Scientist: The surface this nanobody covers is a largely hydrophobic patch of helices and loops on an Actinomycetes protein containing an extradiol ring-cleavage dioxygenase LigAB LigA subunit domain.

The target is: MNLALDQVIRQVVRDPEFRSFAEEAGQQAAARAGVSPAELAAVLEGDLVTLHRGGAHPLLIMQLAGALGIDPMRRFDAEPRAHDVTEER

The starting binder is: QWQLVESGGGLVQAGGSLRLSCTASGFTVSNYWIGWYRQTAGNEREWVAFINIGGNTKYADSVKGRFTISRDNAKNTVYLQMNSLKPEDTAVYYCATFYLSYEYVAFYWGQGTPVTVSS

The predicted pose of the binder on its target:
Amino acid sequence: MNLALDQVIRQVVRDPEFRSFAEEAGQQAAARAGVSPAELAAVLEGDLVTLHRGGAHPLLIMQLAGALGIDPMRRFDAEPRAHDVTEER
Amino acid sequence: QWQLVESGGGLVQAGGSLRLSCTASGFTVSNYWIGWYRQTAGNEREWVAFINIGGNTKYADSVKGRFTISRDNAKNTVYLQMNSLKPEDTAVYYCATFYLSYEYVAFYWGQGTPVTVSS
């Protein structure tokens, strides 16, 4: 789990002012939120695979996908990373 | 164990309608993202529509305004209402979901239901 990343996801979903700041001043916003610039970029771009790999809460990943209008099935399928159970597809 | 079973496919004339059903067992459809996909021979599966956990829906541009995805939680079933069908809609239709935990992602597909739209 990654609590700082989870909090940034919550802020991007719920706080339009934070989202606008993060889009304009990425490095400063990442430092303020206690995450790396790459982590913040993954949130803003909806890079769900990177967020999952980075330890973000599965429910927050899904809420972010909804907020950004992203099909999470396609995002995970487009970067097939087999994990514990089976290879994707 | 998780299963998805599609039904309702068949032969229909252009301009006609069909309603596909996707019935789940082993999980509750309202707790997961459910999508419809279609595939013609020799091509990759094409996304058609999905319904989100919160009930929000999205559609591919090629079906927008003609297809409607919906959910009946009492029957644990997701529907795809297909209106104004065109020969280009001829395909095998699949419903699908995925499971996401901290440790892994897993994909679940139905076996497919064929739809043929004659001109």

Colleague: Every structure and binding change we discuss is a computational prediction, not an observation. Numbering runs sequentially along each chain, without an antibody scheme. Each mutant is compared with the template, the best design so far.

Scientist: Does F to V at position 98, in CDR3, strengthen binding?

Colleague: Yes, stronger binding is predicted, and this mutant becomes the template. Phenylalanine lies against target M62, P72, M73 and F76. Valine keeps only M62 and P72, while binder F50 gains target G69. The ring may be too bulky here.

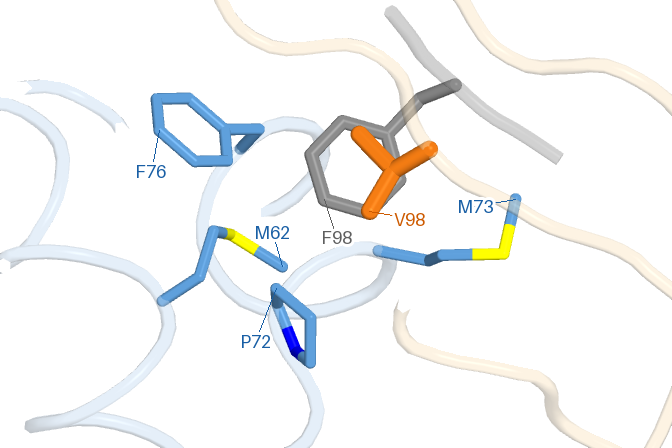
F to V at position 98, old side chain gray and new orange, with target M62, P72, M73 and F76 in blue. Each close-up shows one of several predicted models, with close polar atoms joined by dashes; the text follows the consensus of the predictions, so the two can differ.

Scientist: What is the impact of L to H at position 100?

Colleague: Predicted binding strength falls sharply. This CDR3 leucine nestles among target H52, P58, I61, M62 and F76. With histidine, the binder cannot be placed reliably; a polar ring probably suits those mostly greasy surroundings poorly.

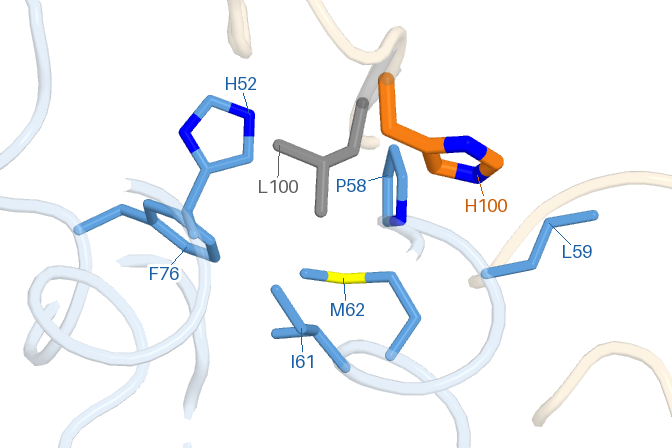
L to H at position 100, with target H52, P58, I61, M62 and F76.

Scientist: How does F to H at position 107 alter recognition?

Colleague: Modelled recognition is about the same, so phenylalanine stays. Either ring at this CDR3 position rests on target M73 and F76. Histidine adds a hydrogen bond to the M73 backbone, but binder Y102 loses target G55, so gains and losses may cancel.

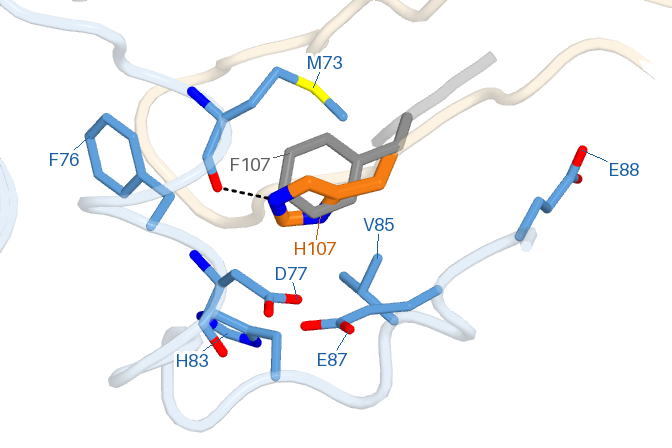
F to H at position 107, with target M73, F76 and D77.

Scientist: What is the effect of A to F at position 96?

Colleague: Negative, in the prediction. Alanine, at the base of CDR3, just grazes target M73. Phenylalanine presses against it, but binder W33 loses its own contact there, suggesting that the added bulk displaces useful packing.

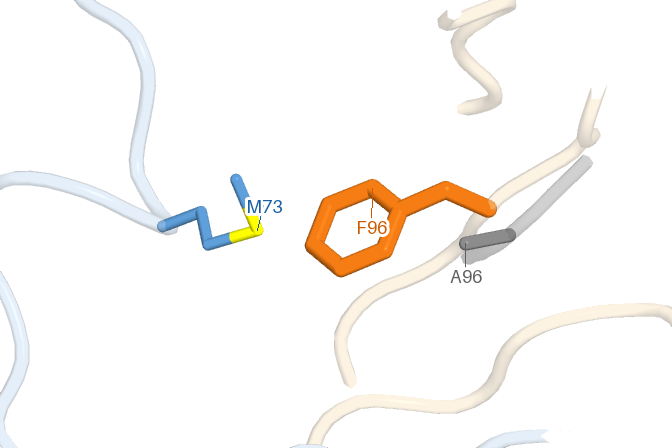
A to F at position 96, with target M73.

Scientist: What should I expect from F to M at position 50?

Colleague: Essentially no effect on binding is expected, and the template stands. This CDR2 side chain trades target G69 for G66, and binder E44 gains a salt bridge to target R74, with no evident net benefit.

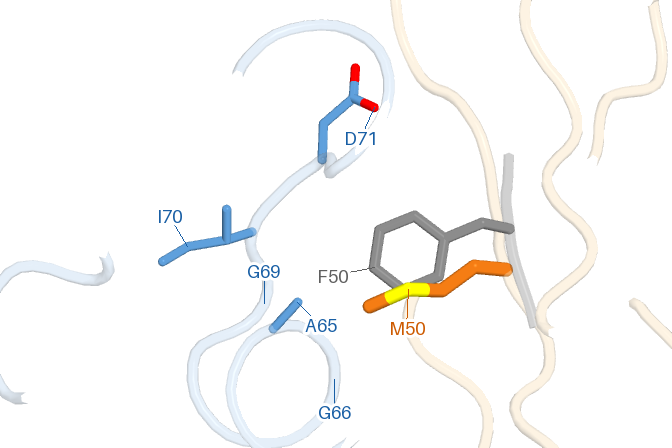
F to M at position 50, with target G66, G69 and D71.

Scientist: Tell me plainly, does Y to I at position 104 help or harm?

Colleague: Neither, by the prediction. Both side chains only brush target H52 from CDR3. Elsewhere, binder E44 pairs with target R74 and binder F50 loses target G69. Tyrosine stays.

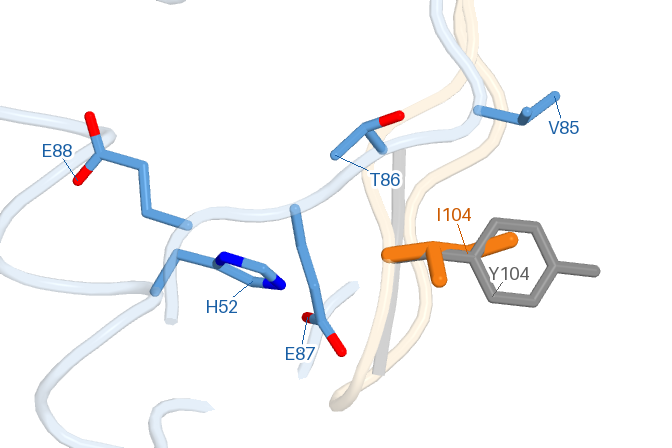
Y to I at position 104, with target H52, V85 and T86.

Scientist: Does A to K at position 106 make binding stronger?

Colleague: No, predicted binding roughly matches the template, which is kept. Neither residue at this CDR3 position holds a lasting contact with the target, so the new charge apparently finds no partner.

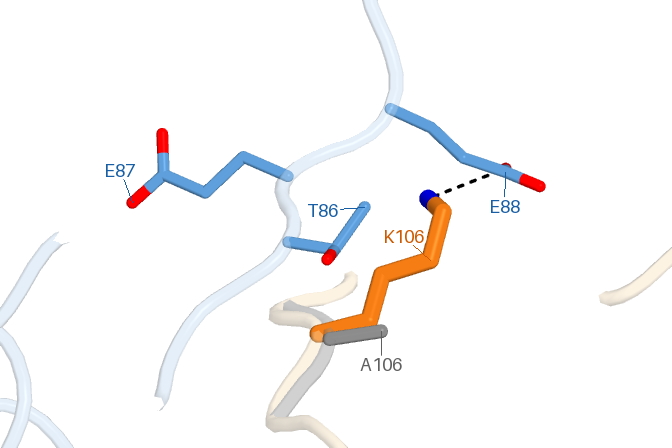
A to K at position 106, with target T86, E87 and E88.

Scientist: What does I to R at position 53 do to binding strength?

Colleague: Computed strength drops greatly. The CDR2 isoleucine lightly touches target L59 and M62, and the arginine mutant has no dependable bound arrangement. A charge may be unwelcome beside those hydrophobic residues.

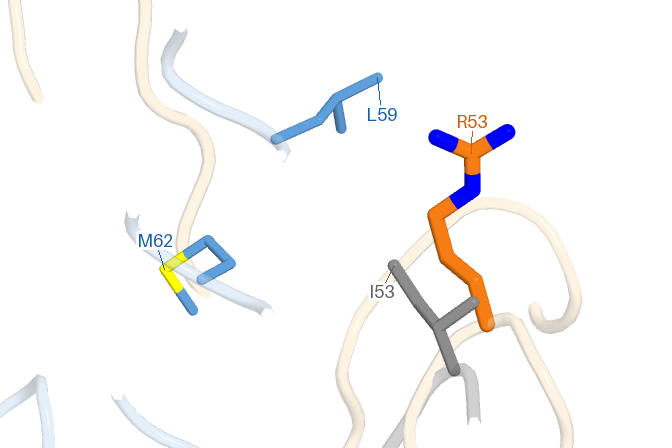
I to R at position 53, with target L59 and M62.

Scientist: How does recognition respond to Y to M at position 102?

Colleague: It is predicted to worsen. The CDR3 tyrosine spreads across target M1, G55, H57 and P58. Methionine keeps the backbone hydrogen bond to target H52 but gives up M1 and H57, so the ring's breadth seems useful.

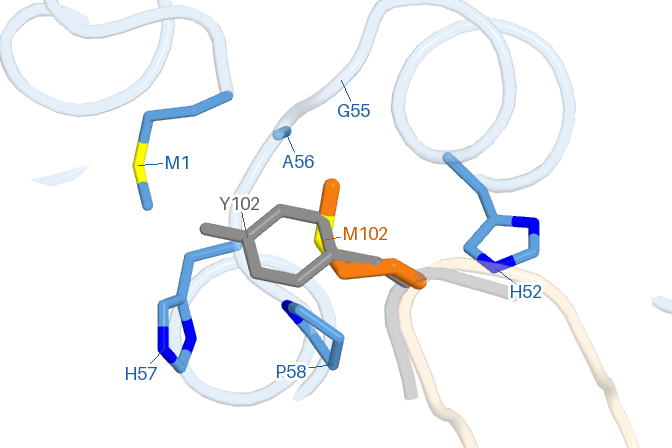
Y to M at position 102, with target M1, H52, G55, H57 and P58.

Scientist: Briefly, what is the effect of Y to T at position 104?

Colleague: Neutral, as modelled, so the swap is dropped. Threonine skims target H52 just as tyrosine does, suggesting that this ring contributes little.

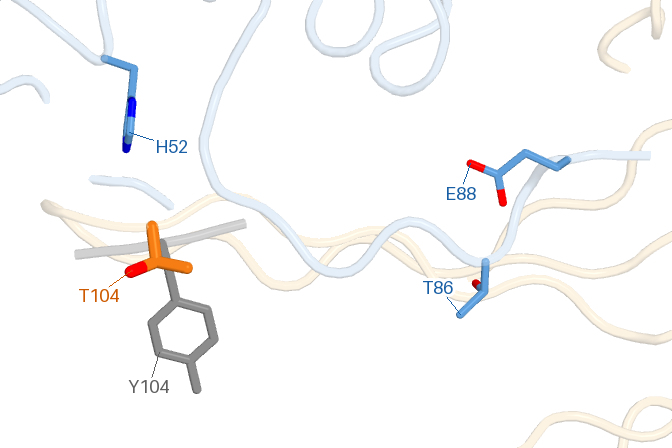
Y to T at position 104, with target H52, T86 and E88.

Scientist: What is expected of S to Q at position 101?

Colleague: It is expected to diminish binding. The backbone hydrogen bond from this CDR3 residue to target H52 survives, and binder W47 even gains target D71. The contacts don't explain the decline.

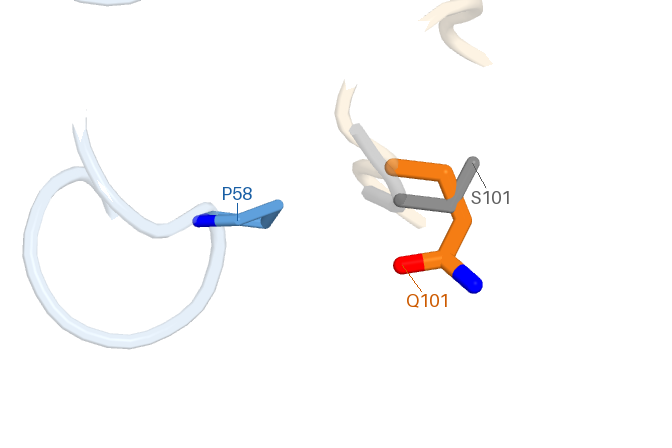
S to Q at position 101, with target P58.

Scientist: Does W to F at position 33 help or harm?

Colleague: It helps predicted binding and joins V98 in the template. The CDR1 tryptophan touches target M62, D71, P72 and M73; phenylalanine retains P72 and M73. Binder F107 gains target A78, while binder Y102 loses target M1 and G55. A smaller ring may fit more easily, though the contacts alone don't establish that.

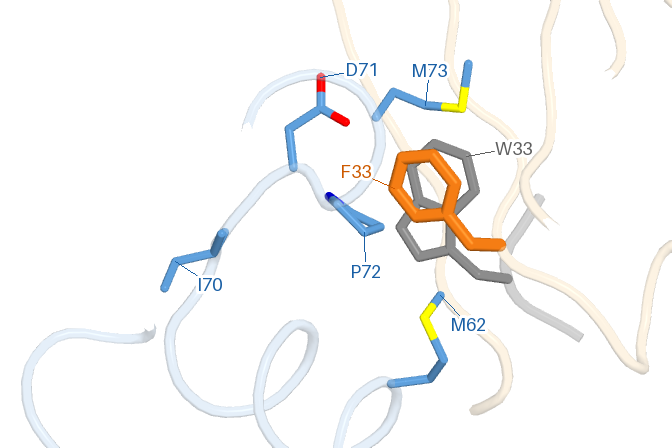
W to F at position 33, with target M62, D71, P72 and M73.

Scientist: Does N to Y at position 52 bring stronger binding?

Colleague: Yes, the model predicts so, and this swap is carried forward too. Asparagine hardly reaches target G66. Tyrosine lies along target A65, G66, G69 and I70 and hydrogen bonds to the I70 backbone. Those small alanine and glycine residues probably leave room for a flat ring. Also in CDR2, I53 settles against target M62 and N56 bonds to the target G66 backbone, although binder F50 and F107 lose target G69 and A78, respectively.

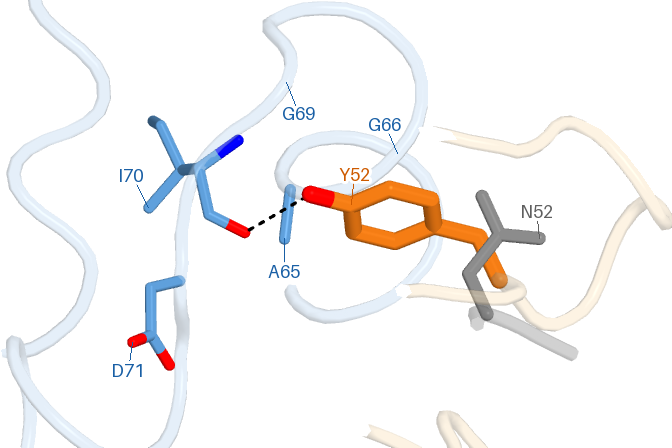
N to Y at position 52, with target A65, G66, G69 and I70.

Scientist: What impact does Y to D at position 104 have?

Colleague: Predicted strength is essentially unaffected, and the template is kept. Aspartate has the same glancing contact with target H52, so this position seems peripheral enough to tolerate a charge.

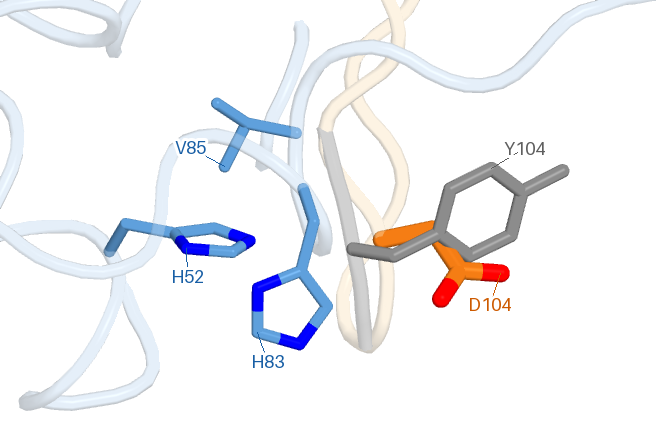
Y to D at position 104, with target H52, H83 and V85.

Scientist: How does I to D at position 53 change recognition?

Colleague: Modelled recognition becomes far worse. In this template, isoleucine sits against target L59 and M62. Aspartate holds neither, the binder shifts, and its Y52 loses packing against target I70. Together with the arginine mutant, this suggests that the patch disfavors either charge.

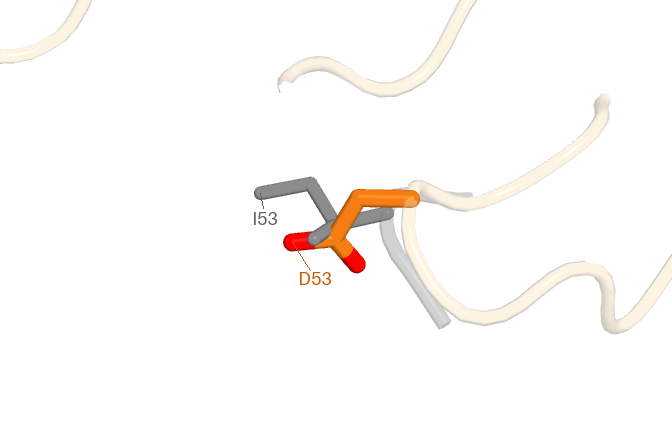
I to D at position 53, with the old binder laid onto the new pose.

Scientist: And the effect of S to Y at position 101?

Colleague: Negative, as computed. The backbone hydrogen bond to target H52 gives way to a faint touch, and binder Y102 loses target H57 and P58. Bulk here may disturb the loop, which could also account for the glutamine result.

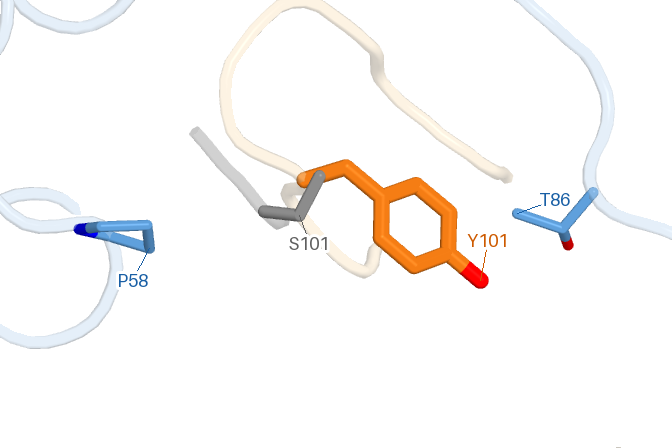
S to Y at position 101, with target P58 and T86.

Scientist: What is the expected effect of Y to V at position 104?

Colleague: No real change is expected, so tyrosine remains. Valine, like the other residues tried here, scarcely meets target H52.

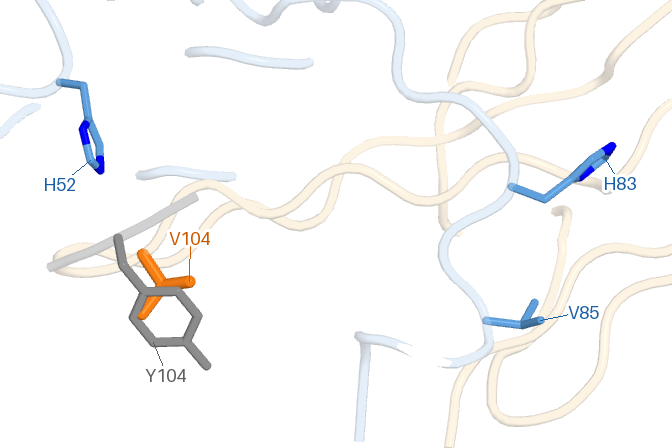
Y to V at position 104, with target H52, H83 and V85.

Scientist: Is S to N at position 101 a help or a harm?

Colleague: Neither, really, in the prediction, and serine stays. Asparagine preserves the backbone bond to target H52, though binder Y52 loses packing against target I70. Being smaller than glutamine or tyrosine may make it tolerable.

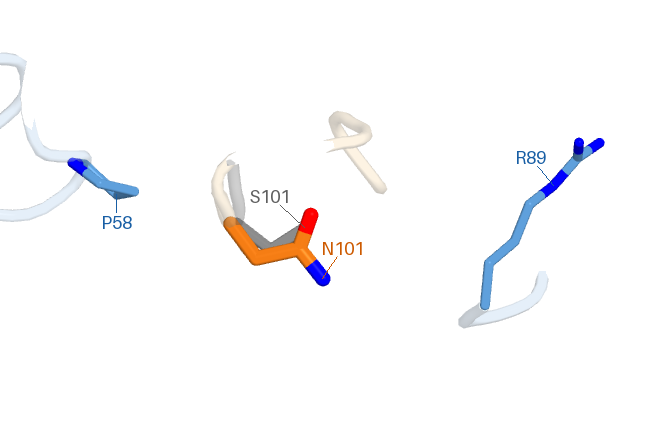
S to N at position 101, with target P58 and R89.

Scientist: Which design comes out best overall?

Colleague: The one combining F to V at position 98, W to F at position 33 and N to Y at position 52. It is predicted to bind far better than the starting design, with a confidently modelled interface.

Its sequence is: QWQLVESGGGLVQAGGSLRLSCTASGFTVSNYFIGWYRQTAGNEREWVAFIYIGGNTKYADSVKGRFTISRDNAKNTVYLQMNSLKPEDTAVYYCATVYLSYEYVAFYWGQGTPVTVSS

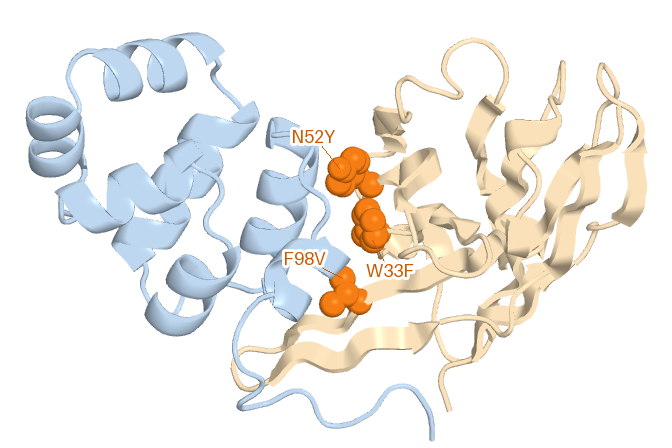
The whole final complex, target pale blue and binder pale orange, with side chains that differ from the start as orange spheres.

Scientist: So what does this target want from a binder?

Colleague: The predictions favor hydrophobic side chains of fitting size. Against target M62, P72 and M73, binder F33 and V98 do better than larger residues, as does A96 beside M73. Binder L100 fills the patch around target P58, I61 and F76, and binder I53 covers target L59 and M62. Tyrosine is favored at binder position 52, for packing and a backbone bond along target A65 to I70, and at 102, over target H57 and P58.

Binder positions 50, 104, 106 and 107 tolerate the swaps tried without gaining from them. The predictions argue against charge at 53, histidine at 100, methionine at 102, and large side chains at 96 or 101.